# Reading a minibinder's interface with a bacterial lipocalin-like protein

A phenylalanine projects from a helix of the target, a bacterial lipocalin-like domain-containing protein, and meets both helices of a 94-residue minibinder. All structures and binding effects described here are computed predictions, and none has been measured.

Target sequence: MARVNILNEVSNGTSGEWKLCFQWCEYVYDDGSTENGYRFIWRKPDNTLQAARGQARIPSFEDMQELILLATRDGWLITVEKKLL

Starting binder: SLLFLPKTVFSQVKKPKTLAEAEILREEIRYGEIVVVFLEDLLKQAEKELAEGGISPSTGLTKKDVKRYRRDLKILERKLKIAKKYLKEFEAAQ

A model of the two together, with the target as the first chain:
Amino acid sequence: MARVNILNEVSNGTSGEWKLCFQWCEYVYDDGSTENGYRFIWRKPDNTLQAARGQARIPSFEDMQELILLATRDGWLITVEKKLL
Amino acid sequence: SLLFLPKTVFSQVKKPKTLAEAEILREEIRYGEIVVVFLEDLLKQAEKELAEGGISPSTGLTKKDVKRYRRDLKILERKLKIAKKYLKEFEAAQ
């Protein structure tokens, strides 16, 4: 089990609706180790995270592309862009 | 760069006929390359974690998700290759 710190986020929904989010996170494990990673997760209309670890809903390829491109615009997908340079 | 991001890249890959169309294609190629690099890294991370369980904790992806996305990624890579060919041919003809 890991505690998750959300470092950056984009979404494709509107306020007051379910929205699919793409996040850059820090995972903190019970043994004190950490690692960073990206994830897709839903937020409920009240902006809280969908609990079930995202198990219920798989983003479409189109939604994934949209969110990846939004993260690129916001400047926190830099590691991926550096690999292209 | 473009003021608006496309929702997806390469809905249809066509040969550019004008400089404006070539610039749009060039930007789509740049975005397509970003998507390919990111998806490859994401899928490699998910595959590593899925050897241990049913859902990748860091990505939220299952084996079914990974299989589906790998299929979509192959399609995007093919379109990207064609788009690069068309842009190179257009520029050579200028």
């Amino acid at each position: 089990m890991a505690r998750v710190n959300i470092l950056n986020e984009v979404s494709n929904g509107t306020s007051g609706e379910w929205k699919l989010c793409f996040q850059w996170c820090e995972y903190v494990y019970d043994d004190g180790s950490t690692e960073n990673g990206y994830r897709f997760i839903w937020r409920k209309p009240d902006n809280t995270l969908q609990a079930a670890r995202g198990q219920a809903r798989i983003p479409s390829f189109e939604d994934m592309q949209e969110l990846i491109l939004l993260a690129t615009r916001d400047g926190w997908l830099i590691t991926v862009e550096k690999k292209l340079l | 760069s473009l003021l608006f991001l496309p929702k997806t890249v390469f809905s249809q890959v066509k040969k550019p006929k004008t400089l404006a169309e070539a610039e749009i294609l060039r930007e789509e190629i740049r975005y397509g390359e970003i998507v390919v690099v990111f998806l490859e890294d994401l899928l490699k991370q998910a595959e590593k974690e899925l050897a241990e369980g049913g859902i990748s904790p860091s990505t939220g992806l299952t084996k079914k998700d990974v299989k589906r996305y790998r299929r979509d990624l192959k399609i995007l890579e093919r379109k990207l290759k064609i788009a690069k060919k068309y842009l190179k041919e257009f520029e050579a003809a200028q």

That phenylalanine is target F61. The binder's first helix also crosses a hydrophobic patch formed by target F22, Y38, I68 and V80, while its N-terminal loop runs along the target from E62 to R73. Mutations always refer to the binder. Each variant is built from and compared with the parent sequence, meaning the best design so far.

## The first helix and the N-terminal loop

The first variant combines I34E and D41S. Binder I34 rests against target E81 and L84, and binder D41 forms a salt bridge with target K83. Under these mutations, the interface is predicted to become weaker. No reliable pose emerges, but a carboxylate beside target E81 could plausibly cause repulsion while sacrificing hydrophobic contact.

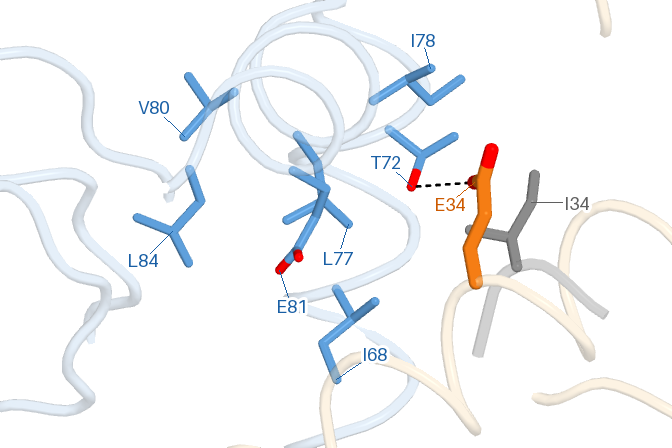
I34E near target V80, E81 and L84, with the old side chain gray, the new one orange and target residues blue. In every panel, a dashed line is a polar contact in that particular model; the discussion ignores those that don't recur across predictions.

V9S and R68A alter a valine whose backbone hydrogen-bonds to target Q65 and an arginine that grazes target I58, P59 and S60. The computed consequence for complex formation is a loss. The binder cannot be placed confidently, and since serine could make the same backbone bond, the cause is unclear.

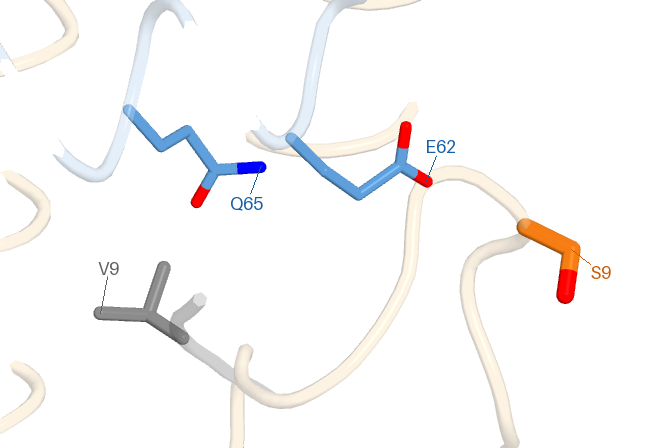
V9S laid onto the parent's pose, beside target E62 and Q65.

Binder K7 lies against target E66, and binder Y31 against target L69. When it comes to K7Y with Y31I, predicted binding gets worse. There is no dependable pose to inspect, though removing a positive charge near an acidic residue may contribute.

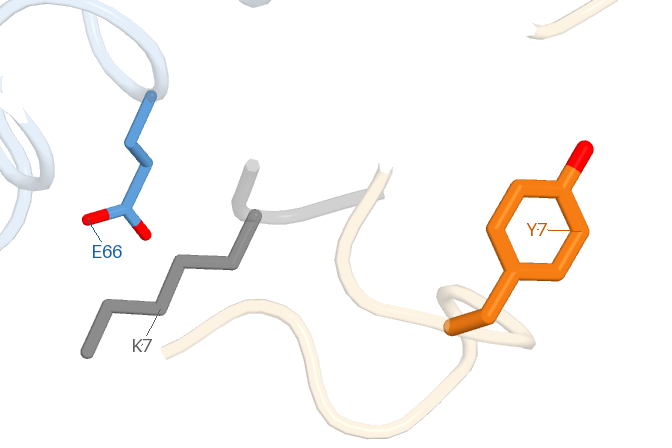
K7Y overlaid on the parent's pose, next to target E66.

## Around target F61

V35M, P57Y and D72W arrive together. In the parent sequence, V35 touches target L69, D72 touches target F61, and P57 has no steady partner. Modelled binding roughly holds. The methionine reaches target Q65, I68 and L69, and the tryptophan covers target S60 and F61. However, the pose shifts and contacts elsewhere drop away, which may cancel the benefit of larger side chains.

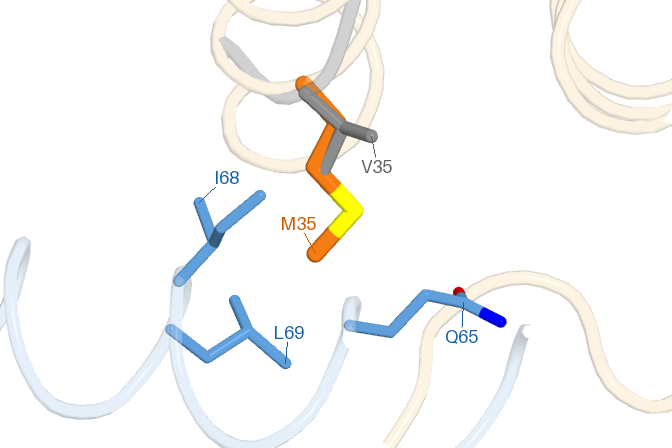
V35M among target Q65, I68 and L69.

S58T changes a loop residue with no steady contact, and R68Q replaces the arginine skimming target I58 through S60. Under this pair, the interface is expected to become neither stronger nor weaker. Neither new residue engages the target, suggesting that the arginine's charge contributes little here.

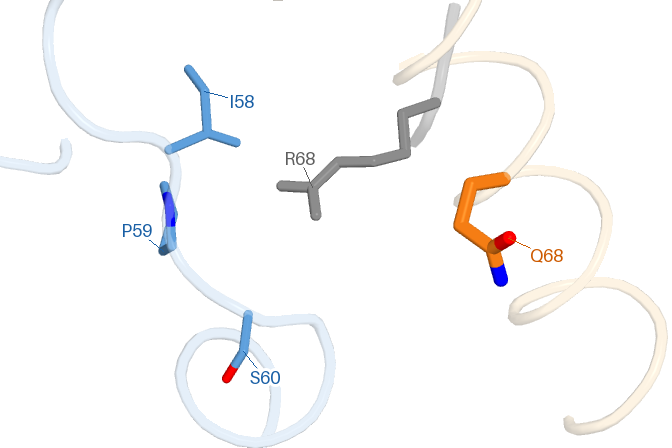
R68Q beside target I58, P59 and S60.

R68Q appears again with V9H and Y69I. Binder V9 bonds to target Q65, while binder Y69 hydrogen-bonds to the backbone of target P59 and leans on F61 and M64. The predicted effect on complex formation is negligible. The isoleucine keeps only target M64, and the histidine just brushes target E62, so both hydrogen bonds appear dispensable in this setting.

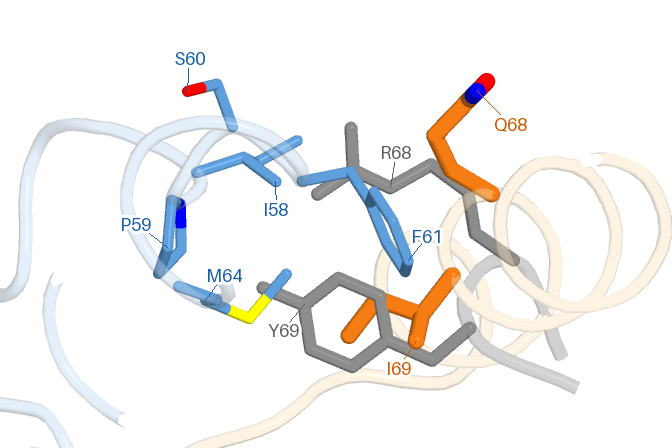
Y69I and R68Q with target P59, F61 and M64.

## The hydrophobic patch and its surroundings

V37W and F38Y enlarge neighboring residues. Binder V37 contacts target V80, K83 and L84, and binder F38 sits in the hydrophobic patch. With these two mutations, computed binding gets worse. The model offers no trustworthy pose; crowding, or the cost of burying a hydroxyl, is a reasonable guess.

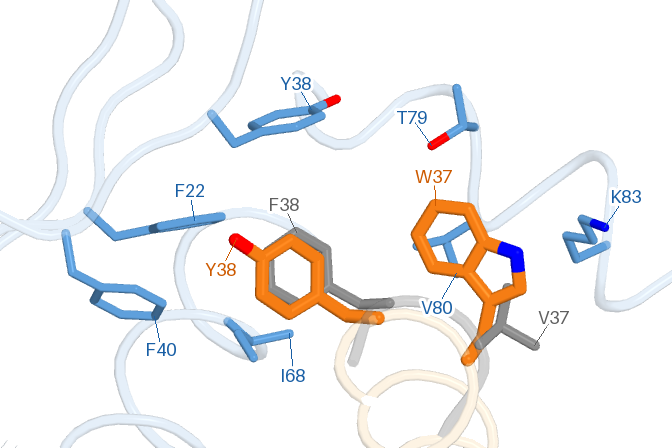
F38Y and V37W facing target F22, Y38, I68, V80 and K83.

P6I replaces a proline that lightly touches target L69, and E49H changes a helix residue without a steady partner. Predicted binding worsens. No confident placement results, and the sparse original contacts do not explain why.

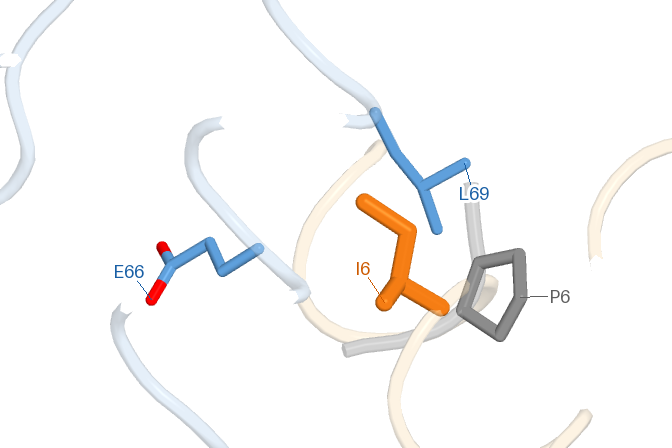
P6I near target E66 and L69.

F38V shrinks the residue facing target F22, Y38, I68 and V80, while D72E lengthens the one on target F61. Under these mutations, the interface is predicted to become far stronger, and this variant becomes the parent sequence. Valine retains all four partners, and glutamate stays on target F61. Binder R30 gains a salt bridge to target E81, and binder L42 reaches target F40. A smaller hydrophobe may let the whole helix seat better, although the two mutations are not tested separately.

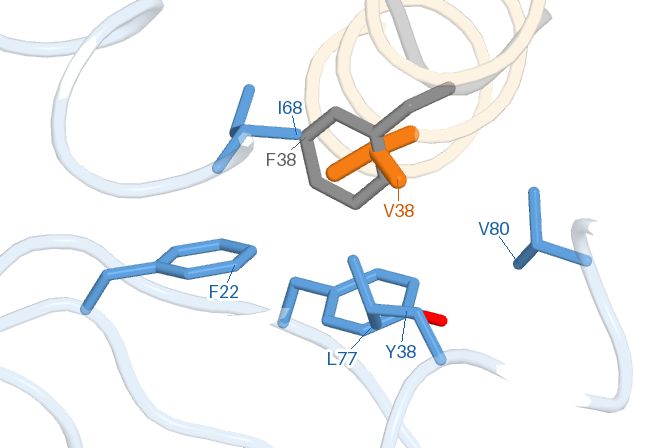
F38V amid target F22, Y38, I68, L77 and V80.

## The connecting loop and the target's strands

Next come G60I, Y69I and L76H. Binder G60 grazes target A52, binder Y69 contacts target I58, P59 and M64, and binder L76 touches target F61. The modelled consequence is a gain in binding, and all three are carried forward. Binder I60 now nestles against target F40, I41, A52 and Q55, while the other two keep M64 and F61, respectively. Added loop packing may help, as may a new contact between binder V38 and target L77.

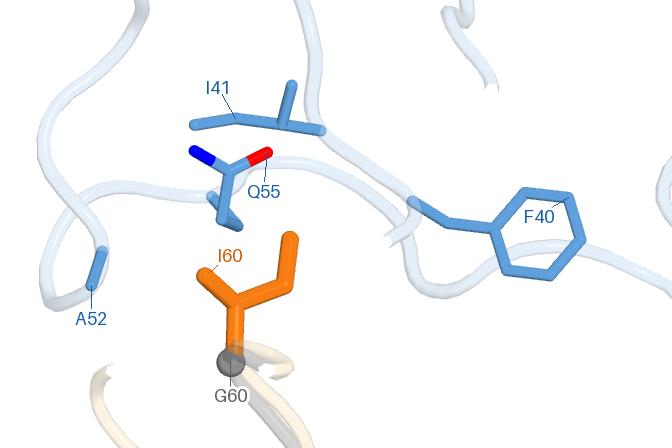
G60I beside target F40, I41, A52 and Q55.

V35I, V38S and S58D change, in turn, a contact with target Q65, the valine in the hydrophobic patch, and a serine whose backbone bonds to target Y27. Here, predicted binding gets worse. Binder S38 retains only target I68. Binder I35 adds target L69 and binder D58 pairs with target R39, but these gains probably cannot repay the lost nonpolar packing.

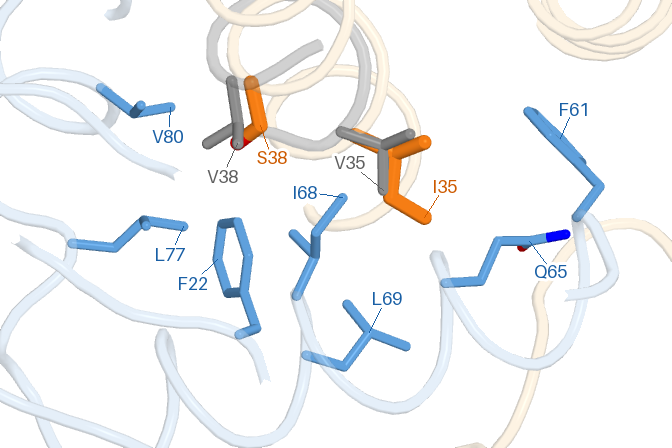
V38S and V35I with target F22, Q65, I68, L69 and L77.

L42Y replaces a leucine lying on target Y38 and F40, and I60G removes the loop side chain touching target F40, I41, A52 and Q55. Computed binding improves, making this the parent sequence. The tyrosine keeps both aromatic partners, and binder Q45 now meets target G37 and hydrogen-bonds to the backbone of target Y38. The glycine makes only glancing contacts. An aromatic ring may suit this strand surface, and the loop isoleucine is apparently unnecessary alongside it.

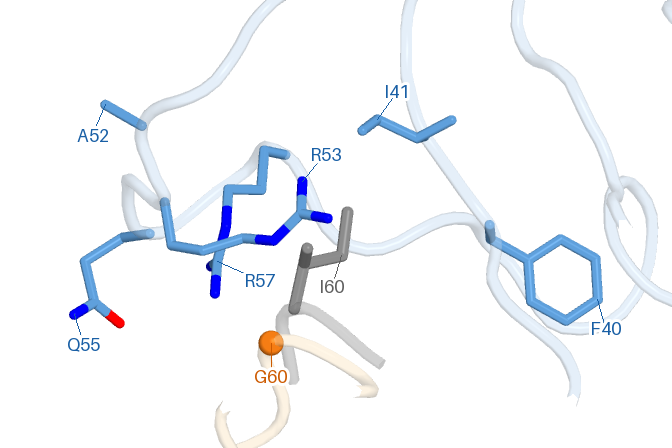
I60G near target F40, A52, R53 and Q55.

D41W and S58V alter residues resting on target Y38 and Y27, respectively. Under this pair, the interface is expected to become weaker. Tryptophan adds target W24, but position 58 loses its hydrogen bond, and binder Y42 and Q45 lose their packing against target Y38 and G37. The bulky ring may displace its neighbors from the strand.

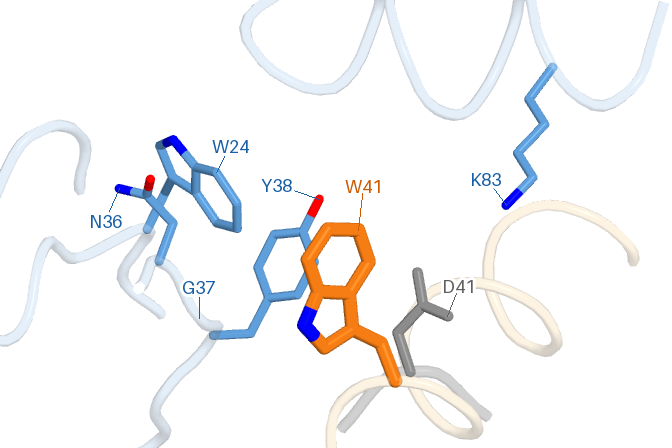
D41W among target W24, G37, Y38 and K83.

## Along the target's C-terminal helix

L2Q, R30N and T59I are spread across the binder. The leucine's backbone bonds to target R73, the arginine pairs with target E81, and the threonine brushes target Y38. The predicted result for complex formation is a loss. Binder Q2 and N30 have no steady partners, I59 makes only light contact, and I34 leaves target E81 and L84. Losing the salt bridge may loosen this end of the helix.

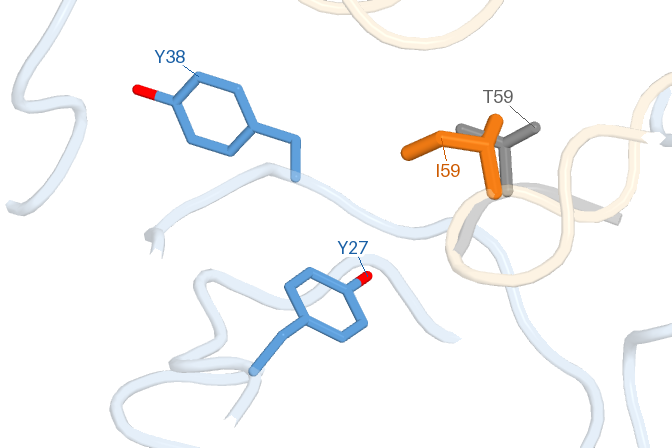
T59I beside target Y27 and Y38.

I34L and Y42I both keep hydrophobic character. Binder I34 touches target V80, E81 and L84, and binder Y42 lies on target Y38 and F40. For this variant, modelled binding gets far worse. Leucine trades target E81 for T72. Isoleucine keeps both aromatic partners, yet binder Q45 loses its hold on target G37 and Y38. Side-chain shape seems to matter at one or both positions.

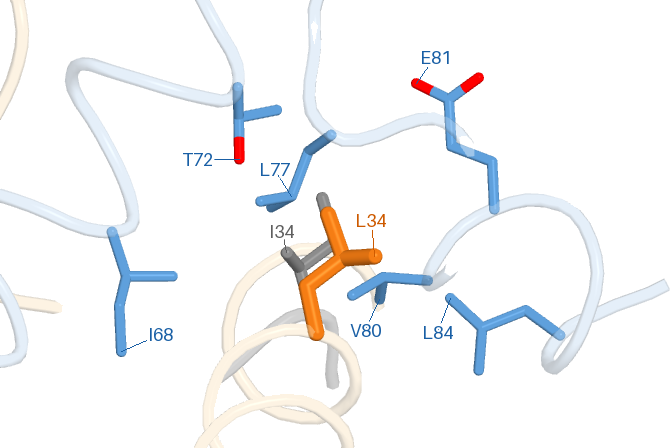
I34L with target T72, V80, E81 and L84.

I34E, V38F and P57K change that same isoleucine, the valine in the patch, and a proline touching target M1. Predicted binding worsens greatly. Glutamate and lysine scarcely reach the target, and phenylalanine keeps most of the patch but loses target V80. Charge at position 34 and bulk at 38 are both plausible causes, consistent with the earlier variants.

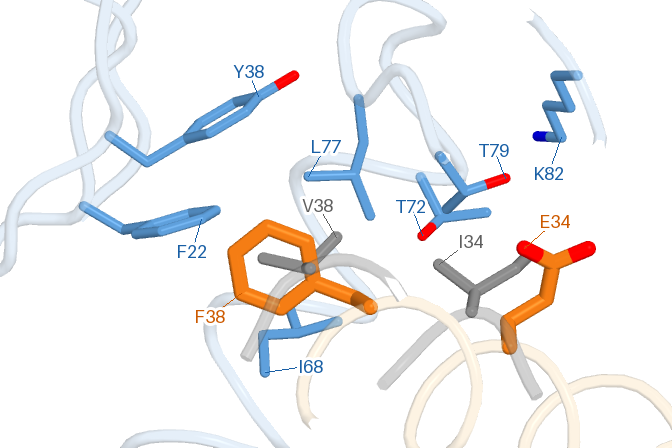
V38F and I34E near target F22, Y38, I68, T72 and L77.

## The flanks of the interface

P16V changes a loop residue with no steady contact, and H76E changes one lying on target F61. Under these mutations, the computed interface stays about as strong. Glutamate still touches target F61, probably through its methylene groups, which suggests that this position accepts varied chemistry.

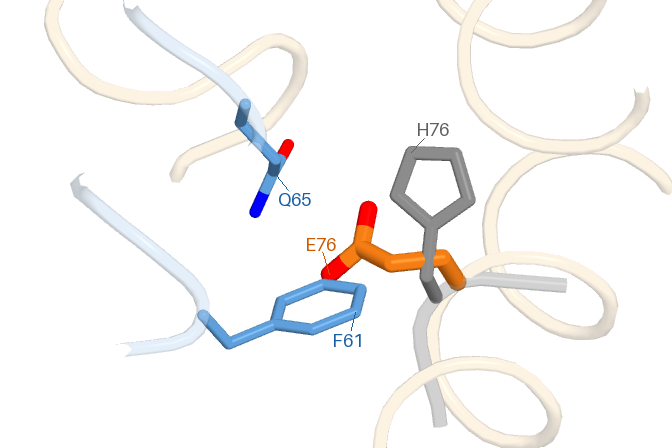
H76E beside target F61 and Q65.

L2I and E49V replace the leucine bonded through its backbone to target R73 and a glutamate grazing target Y29. The expected consequence for binding is a loss. Neither new residue holds a contact, and binder V38, Y42 and Q45 each lose some packing. Those indirect changes may be responsible, though how they arise is unclear.

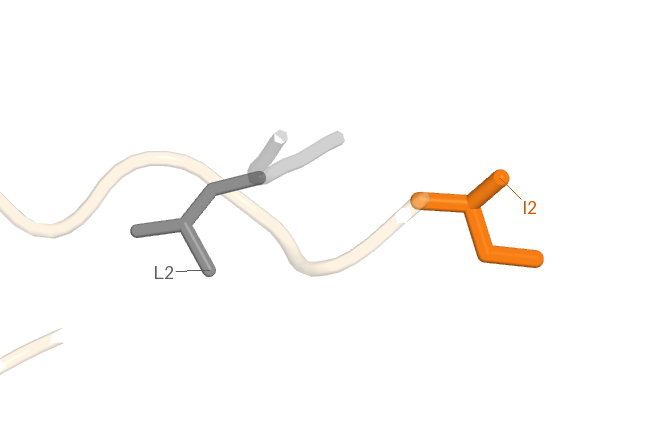
L2I, with the parent binder laid onto the new pose and no target residue close enough to draw.

L2D and T8Q alter that leucine and a threonine touching target E62 and Q65. When it comes to this pair, predicted binding stays about where it was, and the parent sequence is retained. Glutamine keeps target Q65, while aspartate gives up the bond to target R73. Losing that bond is therefore unlikely, by itself, to explain the other outcomes at position 2.

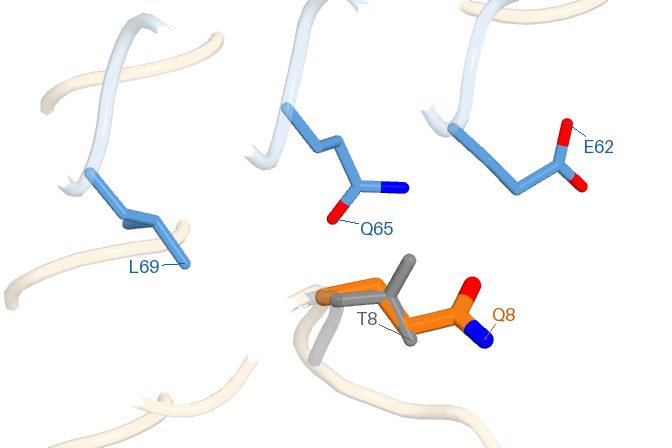
T8Q near target E62, Q65 and L69.

## The whole interface

The best design is the variant produced by L42Y and I60G. Relative to the start it carries F38V, L42Y, Y69I, D72E and L76H, and it is predicted to bind far better, with a confidently modelled interface.

Final binder: SLLFLPKTVFSQVKKPKTLAEAEILREEIRYGEIVVVVLEDYLKQAEKELAEGGISPSTGLTKKDVKRIRRELKIHERKLKIAKKYLKEFEAAQ

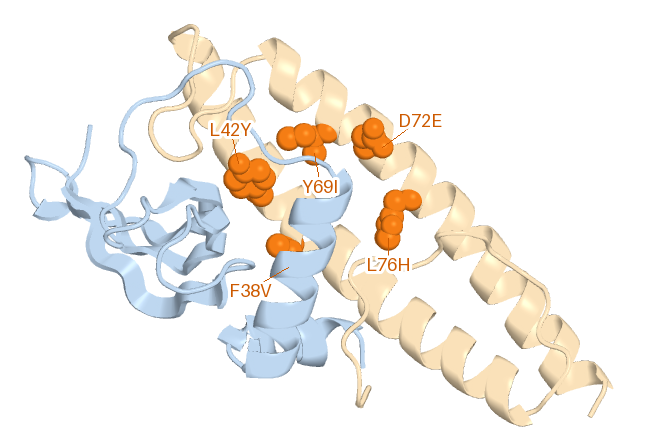
The final complex, with the target pale blue, the binder pale orange and side chains that differ from the start shown as orange spheres.

The predictions favor an interface carried by the binder's first helix, although every variant combines mutations, so individual preferences remain inferences. Binder position 38 suits a compact hydrophobe, valine, against target F22, Y38, I68, L77 and V80. Position 34 suits isoleucine against target V80, E81 and L84, with binder R30 supplying a nearby salt bridge. Position 42 suits tyrosine against target Y38 and F40, accompanied by a hydrogen bond from binder Q45 to the strand's backbone.

The second helix covers target F61 and M64 with more freedom, accepting tyrosine or isoleucine at binder position 69 and histidine or glutamate at 76. The predictions argue against aromatic or polar residues at binder position 38, a negative charge at 34, and tryptophan at 37 or 41. Even modest swaps at 34 and 42 deserve caution, since the favored side chains seem to be those that let their neighbors stay seated on the target.